Building a better binder for quinol monooxygenase YgiN

The target is quinol monooxygenase YgiN from Actinomycetes, an enzyme named for its action on quinols; the chain used here may be only one domain of it.

Target sequence: MTYGRLGRFTAQPGGRDELVAVLRRAAEAMHRDPGCLHYVVGTSQEPDAVWVWEAWTDKAAHDASLEPPEVRETIAAAMPLIAGMSDVAELDVVGGKGLPEEHA

The binder is a small helical protein of 77 residues.

Starting binder sequence: QRRRRRLSPEERERLIREAERMMEIFMEIAAERMRARGYDPEEEGLSEYLLEMTPEEFREFVAYYQLYLRLKREAAQ

Modelled complex:
């Protein structure tokens, strides 16, 4: 079952652009993770919010993505920039455009 | 998927304190390693502390930190 995550981070005051830059580096690294289907970073009209939408082949693929040292370094750079976060919504992805198709 | 029941205010506050305690323990272990290498932990930032941790300690600290932030947000609602 495709596993989805939707998270919202509140950046420290004045730190949103830097947080976005760090998270974009994480997204670039995900191009090399075959278990990652989507890793999308976005902003909104809320001035300190940064959103991350993720899709993974399964939850185990997501959990394993934290093991490489370069991913840990990215997380270590991001954490001082975060003032708060909402609960991450974990999703059983039921379908949508841009997902892998099943073929006979 | 199994649902978690909502935490009482008392359970939430207990978990917040536990998360704080665990994070402090990991930070002090990292600080001791810095001092053993000749560095002053008071001059280092959170990123340096995190990178001083073993991979296992890092994962646990991050998990407690995320839990802490989530519970503090819920308590403020």
């Amino acid at each position: 079952m495709t596993y989805g995550r939707l998270g919202r981070f509140t950046a420290q005051p004045g730190g949103r652009d830097e947080l976005v830059a760090v998270l974009r580096r994480a997204a670039e690294a995900m191009h090399r993770d075959p278990g990652c289907l989507h890793y999308v970073v976005g902003t909104s009209q809320e001035p300190d919010a940064v959103w991350v939408w993720e899709a993974w082949t399964d939850k185990a693929a997501h959990d394993a993505s934290l093991e490489p040292p370069e991913v840990r370094e990215t997380i270590a750079a991001a954490m001082p920039l975060i003032a708060g976060m909402s609960d991450v919504a974990e999703l059983d992805v039921v379908g949508g455009k841009g997902l892998p198709e099943e073929h006979a | 998927q199994r649902r978690r029941r909502r935490l009482s205010p008392e359970e939430r506050e207990r978990l917040i304190r536990e998360a704080e305690r665990m994070m402090e323990i990991f930070m002090e272990i990292a600080a001791e390693r810095m001092r053993a290498r000749g560095y002053d932990p008071e001059e280092e930032g959170l990123s340096e502390y995190l990178l001083e941790m073993t991979p296992e300690e890092f994962r646990e600290f991050v998990a407690y930190y995320q839990l802490y932030l989530r519970l503090k947000r819920e308590a403020a609602q």

The site has a largely greasy helical stretch, with Ile75, Ala76 and Met79 alongside the charged Arg72 and Glu73. Beyond it lie Gly84 and Met85 on a strand, then acidic Asp87. The binder meets this surface with its second and third helices. In the second, Leu46, Leu50 and Leu51 pack on the target's helical stretch. In the third, Phe58, Phe61, Val62 and Tyr65 continue that contact, while Gln66, Leu69, Arg70 and Arg73 reach toward the strand and Asp87.

All structures and binding outcomes below are plausible guesses from a structure prediction model; none has been measured. Each mutant is compared with the incumbent, the best design so far.

1. The first mutant carries F58V + F61L + V62W + Y65I, all on the binder's third helix. Its predicted interface is likely worse than the incumbent's, so the starting design stays. There, Phe58 packs on the target's Arg72 and Ile75, while Phe61, Val62 and Tyr65 all pack on Met79. The model finds no reliable placement for the mutant. Three aromatic side chains become aliphatic, which may leave less ring surface for this greasy patch, but the four replacements cannot be judged separately.

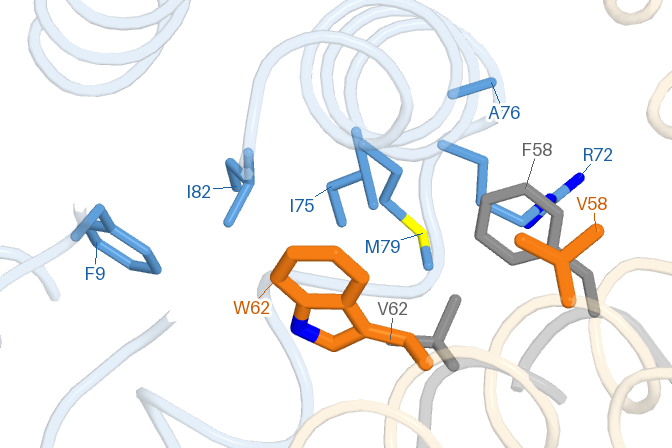
Binder replacements V62W and F58V, laid onto the earlier design's pose, with the old side chains gray, the new ones orange, and target residues Phe9, Arg72, Ile75, Ala76, Met79 and Ile82 blue. Only one of the repeated predictions is pictured each time, with dashes for its possible hydrogen bonds; the discussion ignores those that don't recur across predictions.

2. The next mutant has a single replacement, R70Q, near the end of the third helix. It is predicted to destabilize the complex, and the incumbent is kept. Arg70 packs on the target's Asp87 and forms a salt bridge with it. With Gln70, the modelled position of the binder is no longer dependable. A likely reason is that glutamine has no charge to offer Asp87 and little greasy surface to offer instead.

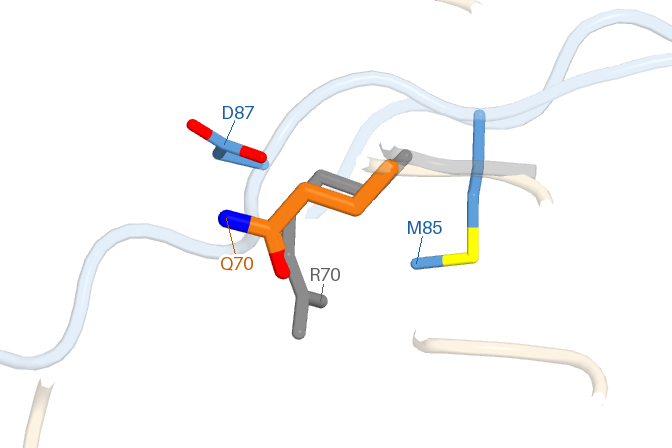
Binder replacement R70Q, laid onto the earlier design's pose, near target residues Met85 and Asp87.

3. This mutant carries F61R, in the middle of the third helix. Should it be adopted, the target is expected to be held more weakly, so the incumbent remains. Phe61 packs on the target's Met79, and that contact cannot be traced in the mutant, whose placement is uncertain. The change probably suffers from setting a positive charge against a greasy methionine, where an aromatic ring is better suited.

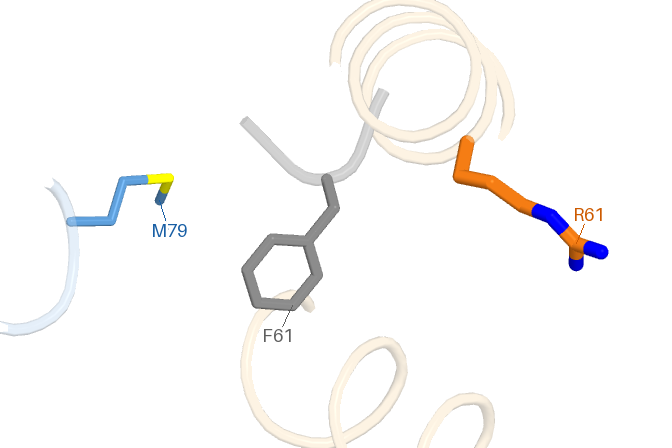
Binder replacement F61R, laid onto the earlier design's pose, near target residue Met79.

4. Here the mutant combines L46F + L51P on the second helix. With both introduced, the complex is predicted to be weaker, and neither is carried forward. Leu46 packs on the target's Met79 and Pro80, and Leu51 on Glu73 and Ala76. No trustworthy arrangement emerges for the mutant. Proline commonly disrupts helices, so L51P is a plausible culprit, though the pair does not isolate it.

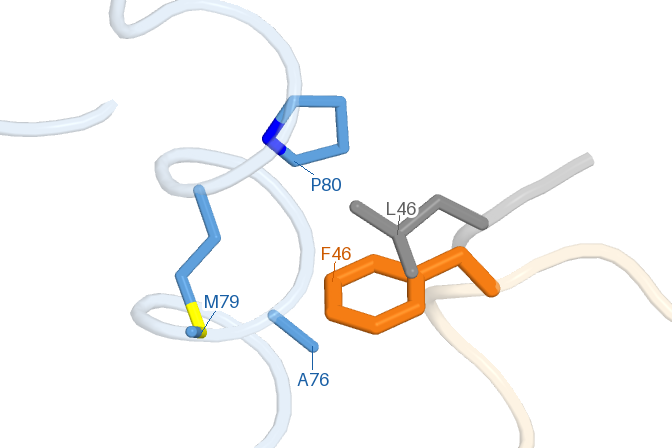
Binder replacement L46F near target residues Ala76, Met79 and Pro80.

5. The next mutant pairs L46V on the second helix with Y65V on the third. Together they are predicted to make the binder hold the target worse, and the incumbent stands. Leu46 packs on the target's Met79 and Pro80, and Tyr65 also packs on Met79. The mutant's pose is too unsure to show what replaces these contacts. Both new side chains are smaller, so Met79 may be less well covered; which loss matters more is unknown.

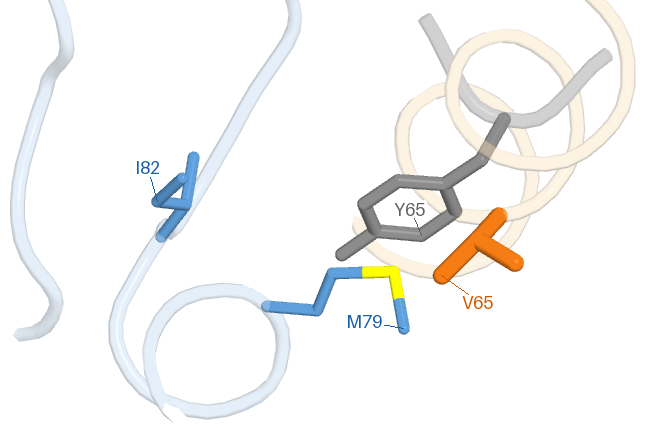
Binder replacement Y65V near target residues Met79 and Ile82.

6. This mutant carries F61I + V62I + Q66H + E74L, spread along the third helix. Its predicted interface is likely worse than the incumbent's, so all four are dropped. Phe61 and Val62 pack on the target's Met79, Gln66 packs on Met85, and Glu74 sits near the like-charged Asp87. Removing that last clash might be expected to help, yet the mutant has no dependable pose. The contacts do not explain the result or single out a replacement.

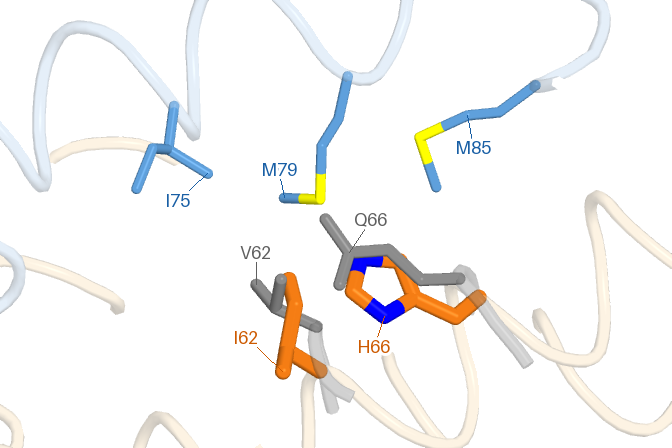
Binder replacements V62I and Q66H near target residues Ile75, Met79 and Met85.

7. Next comes L50F on the second helix together with F61M + Y65R + E74L on the third. The combination is predicted to destabilize the complex, leaving the incumbent in place. Leu50 packs on the target's Ala76 and Met79, while Phe61 and Tyr65 share Met79. The model does not settle where the mutant sits. Y65R brings a charge to greasy Met79, a possible cost, but four simultaneous changes leave the blame open.

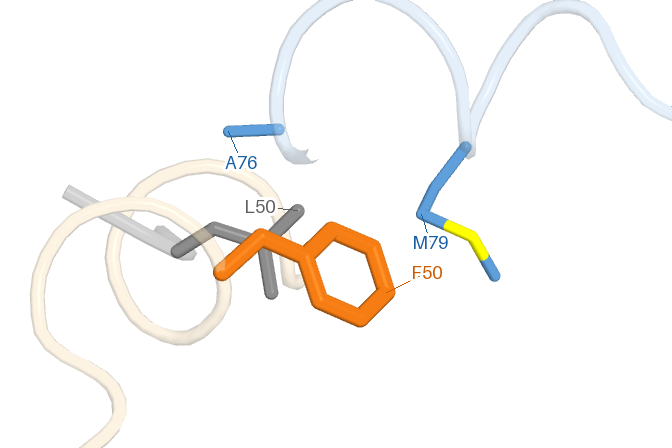
Binder replacement L50F near target residues Ala76 and Met79.

8. The next mutant tests L46F by itself, at the start of the second helix. Should it be adopted, the target is expected to be held more weakly, and Leu46 is retained. That leucine packs on the target's Met79 and Pro80; with phenylalanine, the pose becomes unreliable. The larger ring may be too bulky here, although the contacts cannot confirm it. This result shows that L46F is predicted to be unfavorable even without L51P.

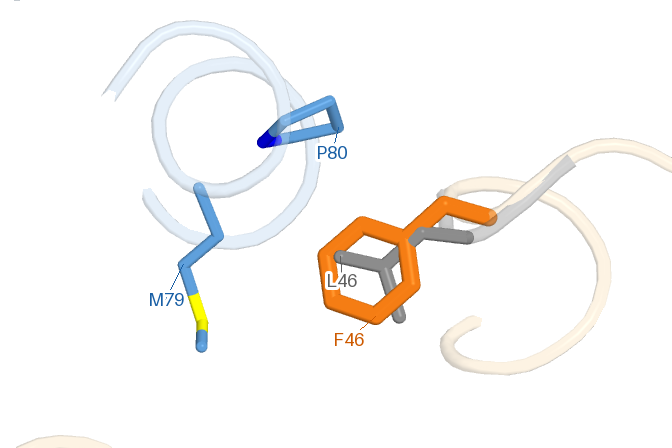
Binder replacement L46F, laid onto the earlier design's pose, near target residues Met79 and Pro80.

9. This mutant joins Q1W at the binder's loose front end with L46V + L51K on the second helix and R70I on the third. With these introduced, the complex is predicted to be weaker, and the incumbent holds. Gln1 has no steady contact with the target, whereas Leu51 packs on its Glu73 and Ala76, and Arg70 pairs with Asp87. The mutant's placement is unresolved. Lysine is less suited than leucine to greasy Ala76, but the set does not isolate that effect.

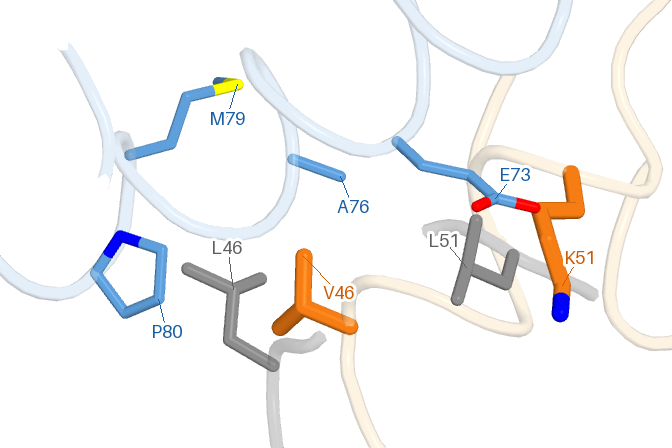
Binder replacements L51K and L46V near target residues Glu73, Ala76, Met79 and Pro80.

10. The next mutant has one replacement, L50F, on the second helix. It is predicted to make the binder hold the target far better, and it becomes the incumbent. Leu50 packs on the target's Ala76 and Met79; Phe50 covers those two plus Arg72 and Ile75, and its backbone hydrogen-bonds to Arg72. Neighbors resettle too: Leu46 trades Pro80 for Ala76, Leu51 trades Ala76 for Pro69, and Ser47 gives up a hydrogen bond to the backbone of Ala76 but packs on Glu73. The broader aromatic surface probably helps. L50F also appears in mutant 7, so its companions there likely hide its benefit.

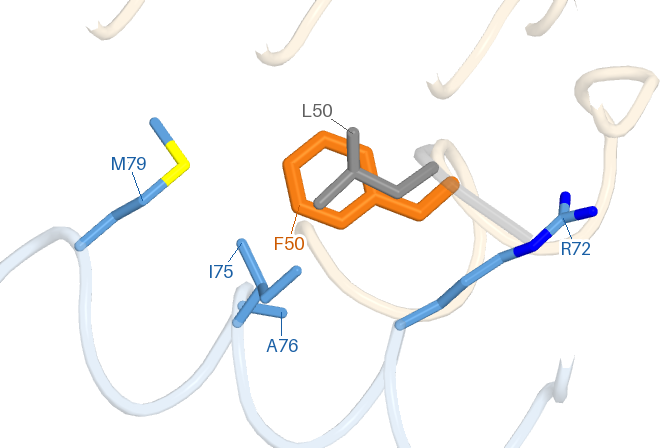
Binder replacement L50F, with the old binder laid onto the new pose, near target residues Arg72, Ile75, Ala76 and Met79.

11. This mutant carries F58H, near the start of the third helix. Its predicted interface is likely far worse than the incumbent's, so Phe58 stays. In the new incumbent, that phenylalanine packs on the target's Leu66, Arg72 and Ile75. With histidine, the model loses any firm placement. Histidine is smaller and more polar, which probably suits Leu66 and Ile75 poorly.

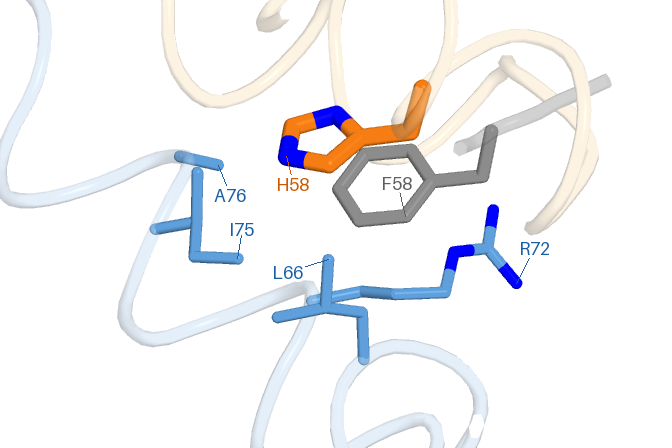
Binder replacement F58H near target residues Leu66, Arg72, Ile75 and Ala76.

12. The next mutant combines F61M + R70M on the third helix. It is predicted to leave the stability of the complex about the same, and the incumbent is kept. Met61 loses the steady contact that Phe61 has with the target's Met79. Met70 still packs on Met85 but exchanges Ser86 for Val88, a greasier partner. Elsewhere, Phe50 loses Arg72, and Glu74 no longer sits near Asp87. Gains and losses may roughly cancel.

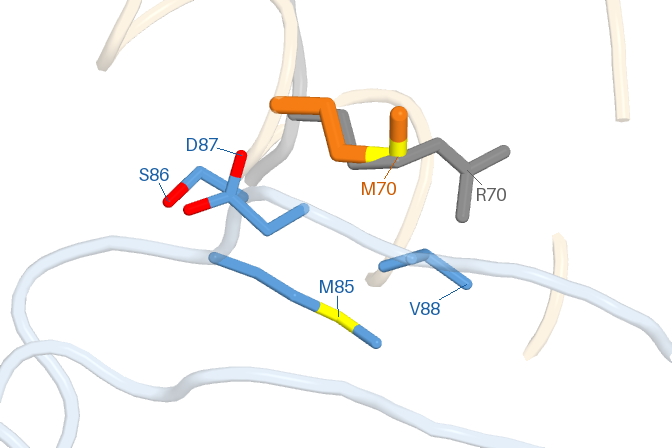
Binder replacement R70M near target residues Met85, Ser86, Asp87 and Val88.

13. Here the mutant pairs Y65W with R73E on the third helix. Should both be adopted, the target is expected to be held much more tightly, and both enter the incumbent. Tyr65 packs on the target's Met79 and hydrogen-bonds to its backbone; Trp65 gives up that bond but packs on Ile75, Met79 and Ile82. Arg73 sits near the like-charged Arg8, whereas Glu73 forms a salt bridge with Arg8 and a hydrogen bond with Thr10. Turning repulsion into attraction is a likely contributor, but the two replacements are not separated.

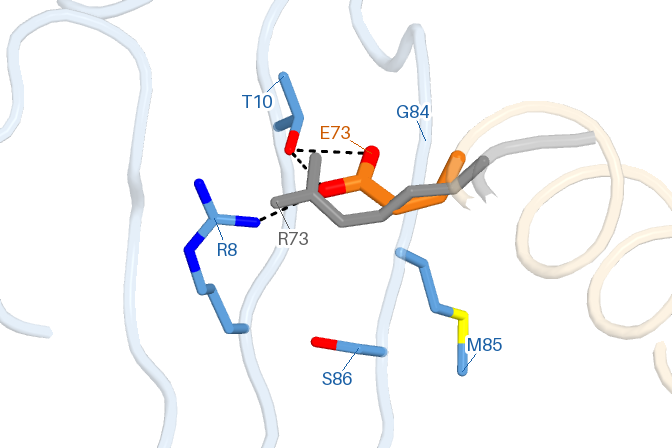
Binder replacement R73E near target residues Arg8, Thr10, Gly84, Met85 and Ser86.

14. This mutant carries L51F on the second helix and F58M + R59Y + F61L on the third. With them introduced, the complex is predicted to be far weaker, and none is retained. Phe51 packs on the target's Glu73 instead of Pro69 and Arg72, Met58 loses Leu66, and Leu61 loses Met79. Tyr59 packs on Leu66 but forfeits Arg59's salt bridge with Glu67. The binder's Glu73 also loses its hydrogen bond to Thr10. The widespread loss of contacts fits the outcome without assigning blame.

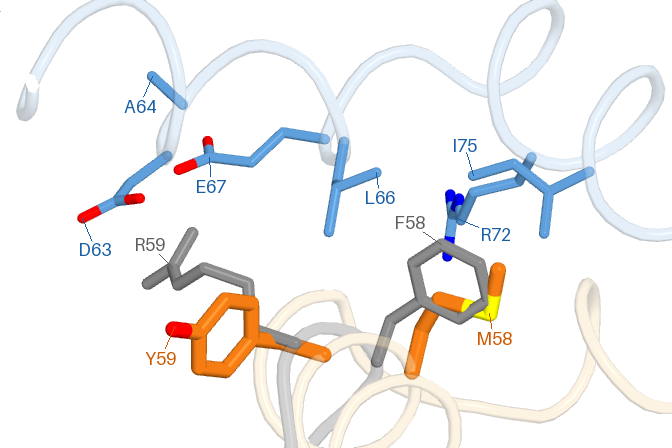
Binder replacements F58M and R59Y near target residues Asp63, Ala64, Leu66, Glu67, Arg72 and Ile75.

15. The next mutant has L69M, toward the end of the third helix. It is predicted to make the binder hold the target about equally well, so the incumbent is unchanged. Leu69 packs on the target's Ile82, Gly84 and Met85; Met69 keeps all three and adds Ala83. The binder's Glu73 gains a hydrogen bond to the backbone of Met85, while Trp65 loses Ile75. Leucine and methionine are both greasy and similar in size, which probably explains the small effect.

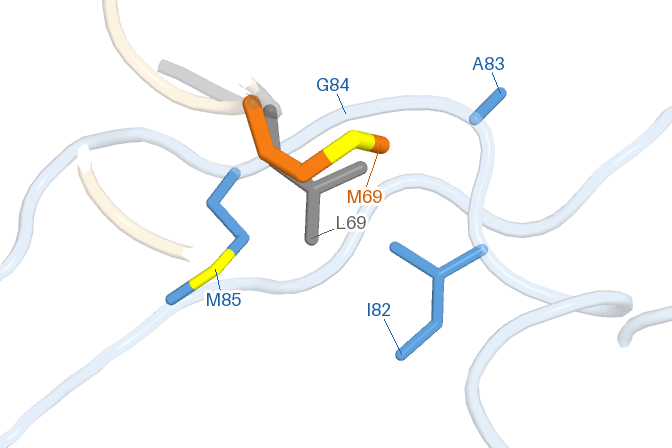
Binder replacement L69M near target residues Ile82, Ala83, Gly84 and Met85.

16. This mutant combines G45T, in the loop before the second helix, with P55V + R70I + K72L on the third. Its predicted interface is likely better than the incumbent's, a plain gain, and all four are carried forward. Val55 keeps Pro55's contact with the target's Glu67 and adds Leu66. Ile70 gives up Arg70's salt bridge with Asp87 to pack on Met85 and Val88. Thr45 makes no steady contact, and Leu72, like Lys72, only grazes Ala83. Added greasy contact may help, though Val62 loses Leu66 and Trp65 loses Ile75. No single replacement earns the credit.

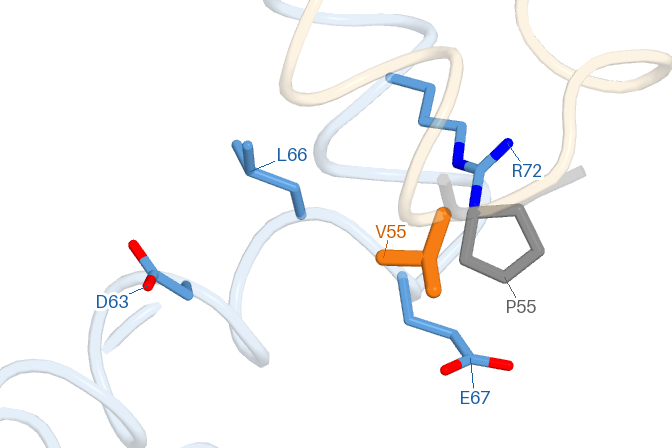
Binder replacement P55V near target residues Asp63, Leu66, Glu67 and Arg72.

17. The next mutant carries F58I + R59G + L69Y + E73R on the third helix. The set is predicted to destabilize the complex severely, and the incumbent stays. Phe58 packs on the target's Leu66, Arg72 and Ile75, Arg59 on Asp63 and Leu66, and Leu69 on Ile82, Gly84 and Met85. Glu73 pairs with Arg8. None of this can be placed confidently in the mutant. E73R sets like charges near each other again, a likely penalty, but its share is not isolated.

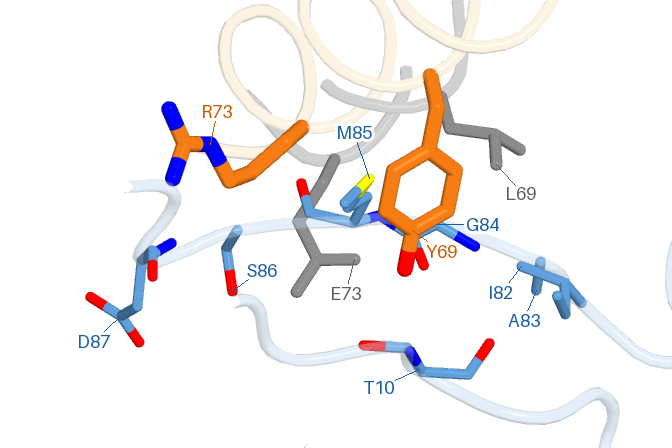
Binder replacements L69Y and E73R, laid onto the earlier design's pose, near target residues Thr10, Ile82, Ala83, Gly84, Met85, Ser86 and Asp87.

The overall best is therefore mutant 16, which combines L50F, Y65W, R73E, G45T, P55V, R70I and K72L. It is predicted to bind far better than the starting design.

Final binder sequence: QRRRRRLSPEERERLIREAERMMEIFMEIAAERMRARGYDPEEETLSEYFLEMTVEEFREFVAYWQLYLILLEEAAQ

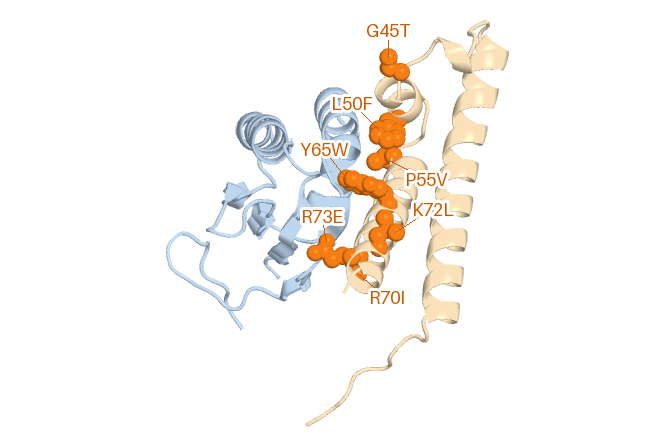
The whole final complex, with the target pale blue, the binder pale orange, and the side chains that differ from the start shown as orange spheres.

What this target wants from a binder, as far as the predictions go, is a greasy, partly aromatic face with a well-placed acid at its edge. On the second helix, they favor Phe50 against the target's Arg72, Ile75, Ala76 and Met79, the clearest single gain. They favor keeping Leu46, since phenylalanine fares worse there even alone. Leu51 also looks worth keeping, though its proline, lysine and phenylalanine replacements were tried only in company.

On the third helix, the predictions favor Phe58 over Leu66, Arg72 and Ile75. Histidine fails there alone, and valine, methionine and isoleucine fail within sets. Position 61 should avoid arginine; methionine appears tolerable beside R70M. Trp65 suits Met79 and Ile82, but its gain arrives together with Glu73, which answers the target's Arg8 and Thr10. Position 69 accepts leucine or methionine.

Position 70 is less settled. Glutamine does worse alone, methionine with F61M is about neutral, and isoleucine appears in both a weaker set and a stronger one. A greasy side chain facing Met85 and Val88 is promising, not proven. Above all, the predictions advise against placing charge on the Met79 patch, shrinking the aromatic side chain at position 58, or setting a positive charge near Arg8.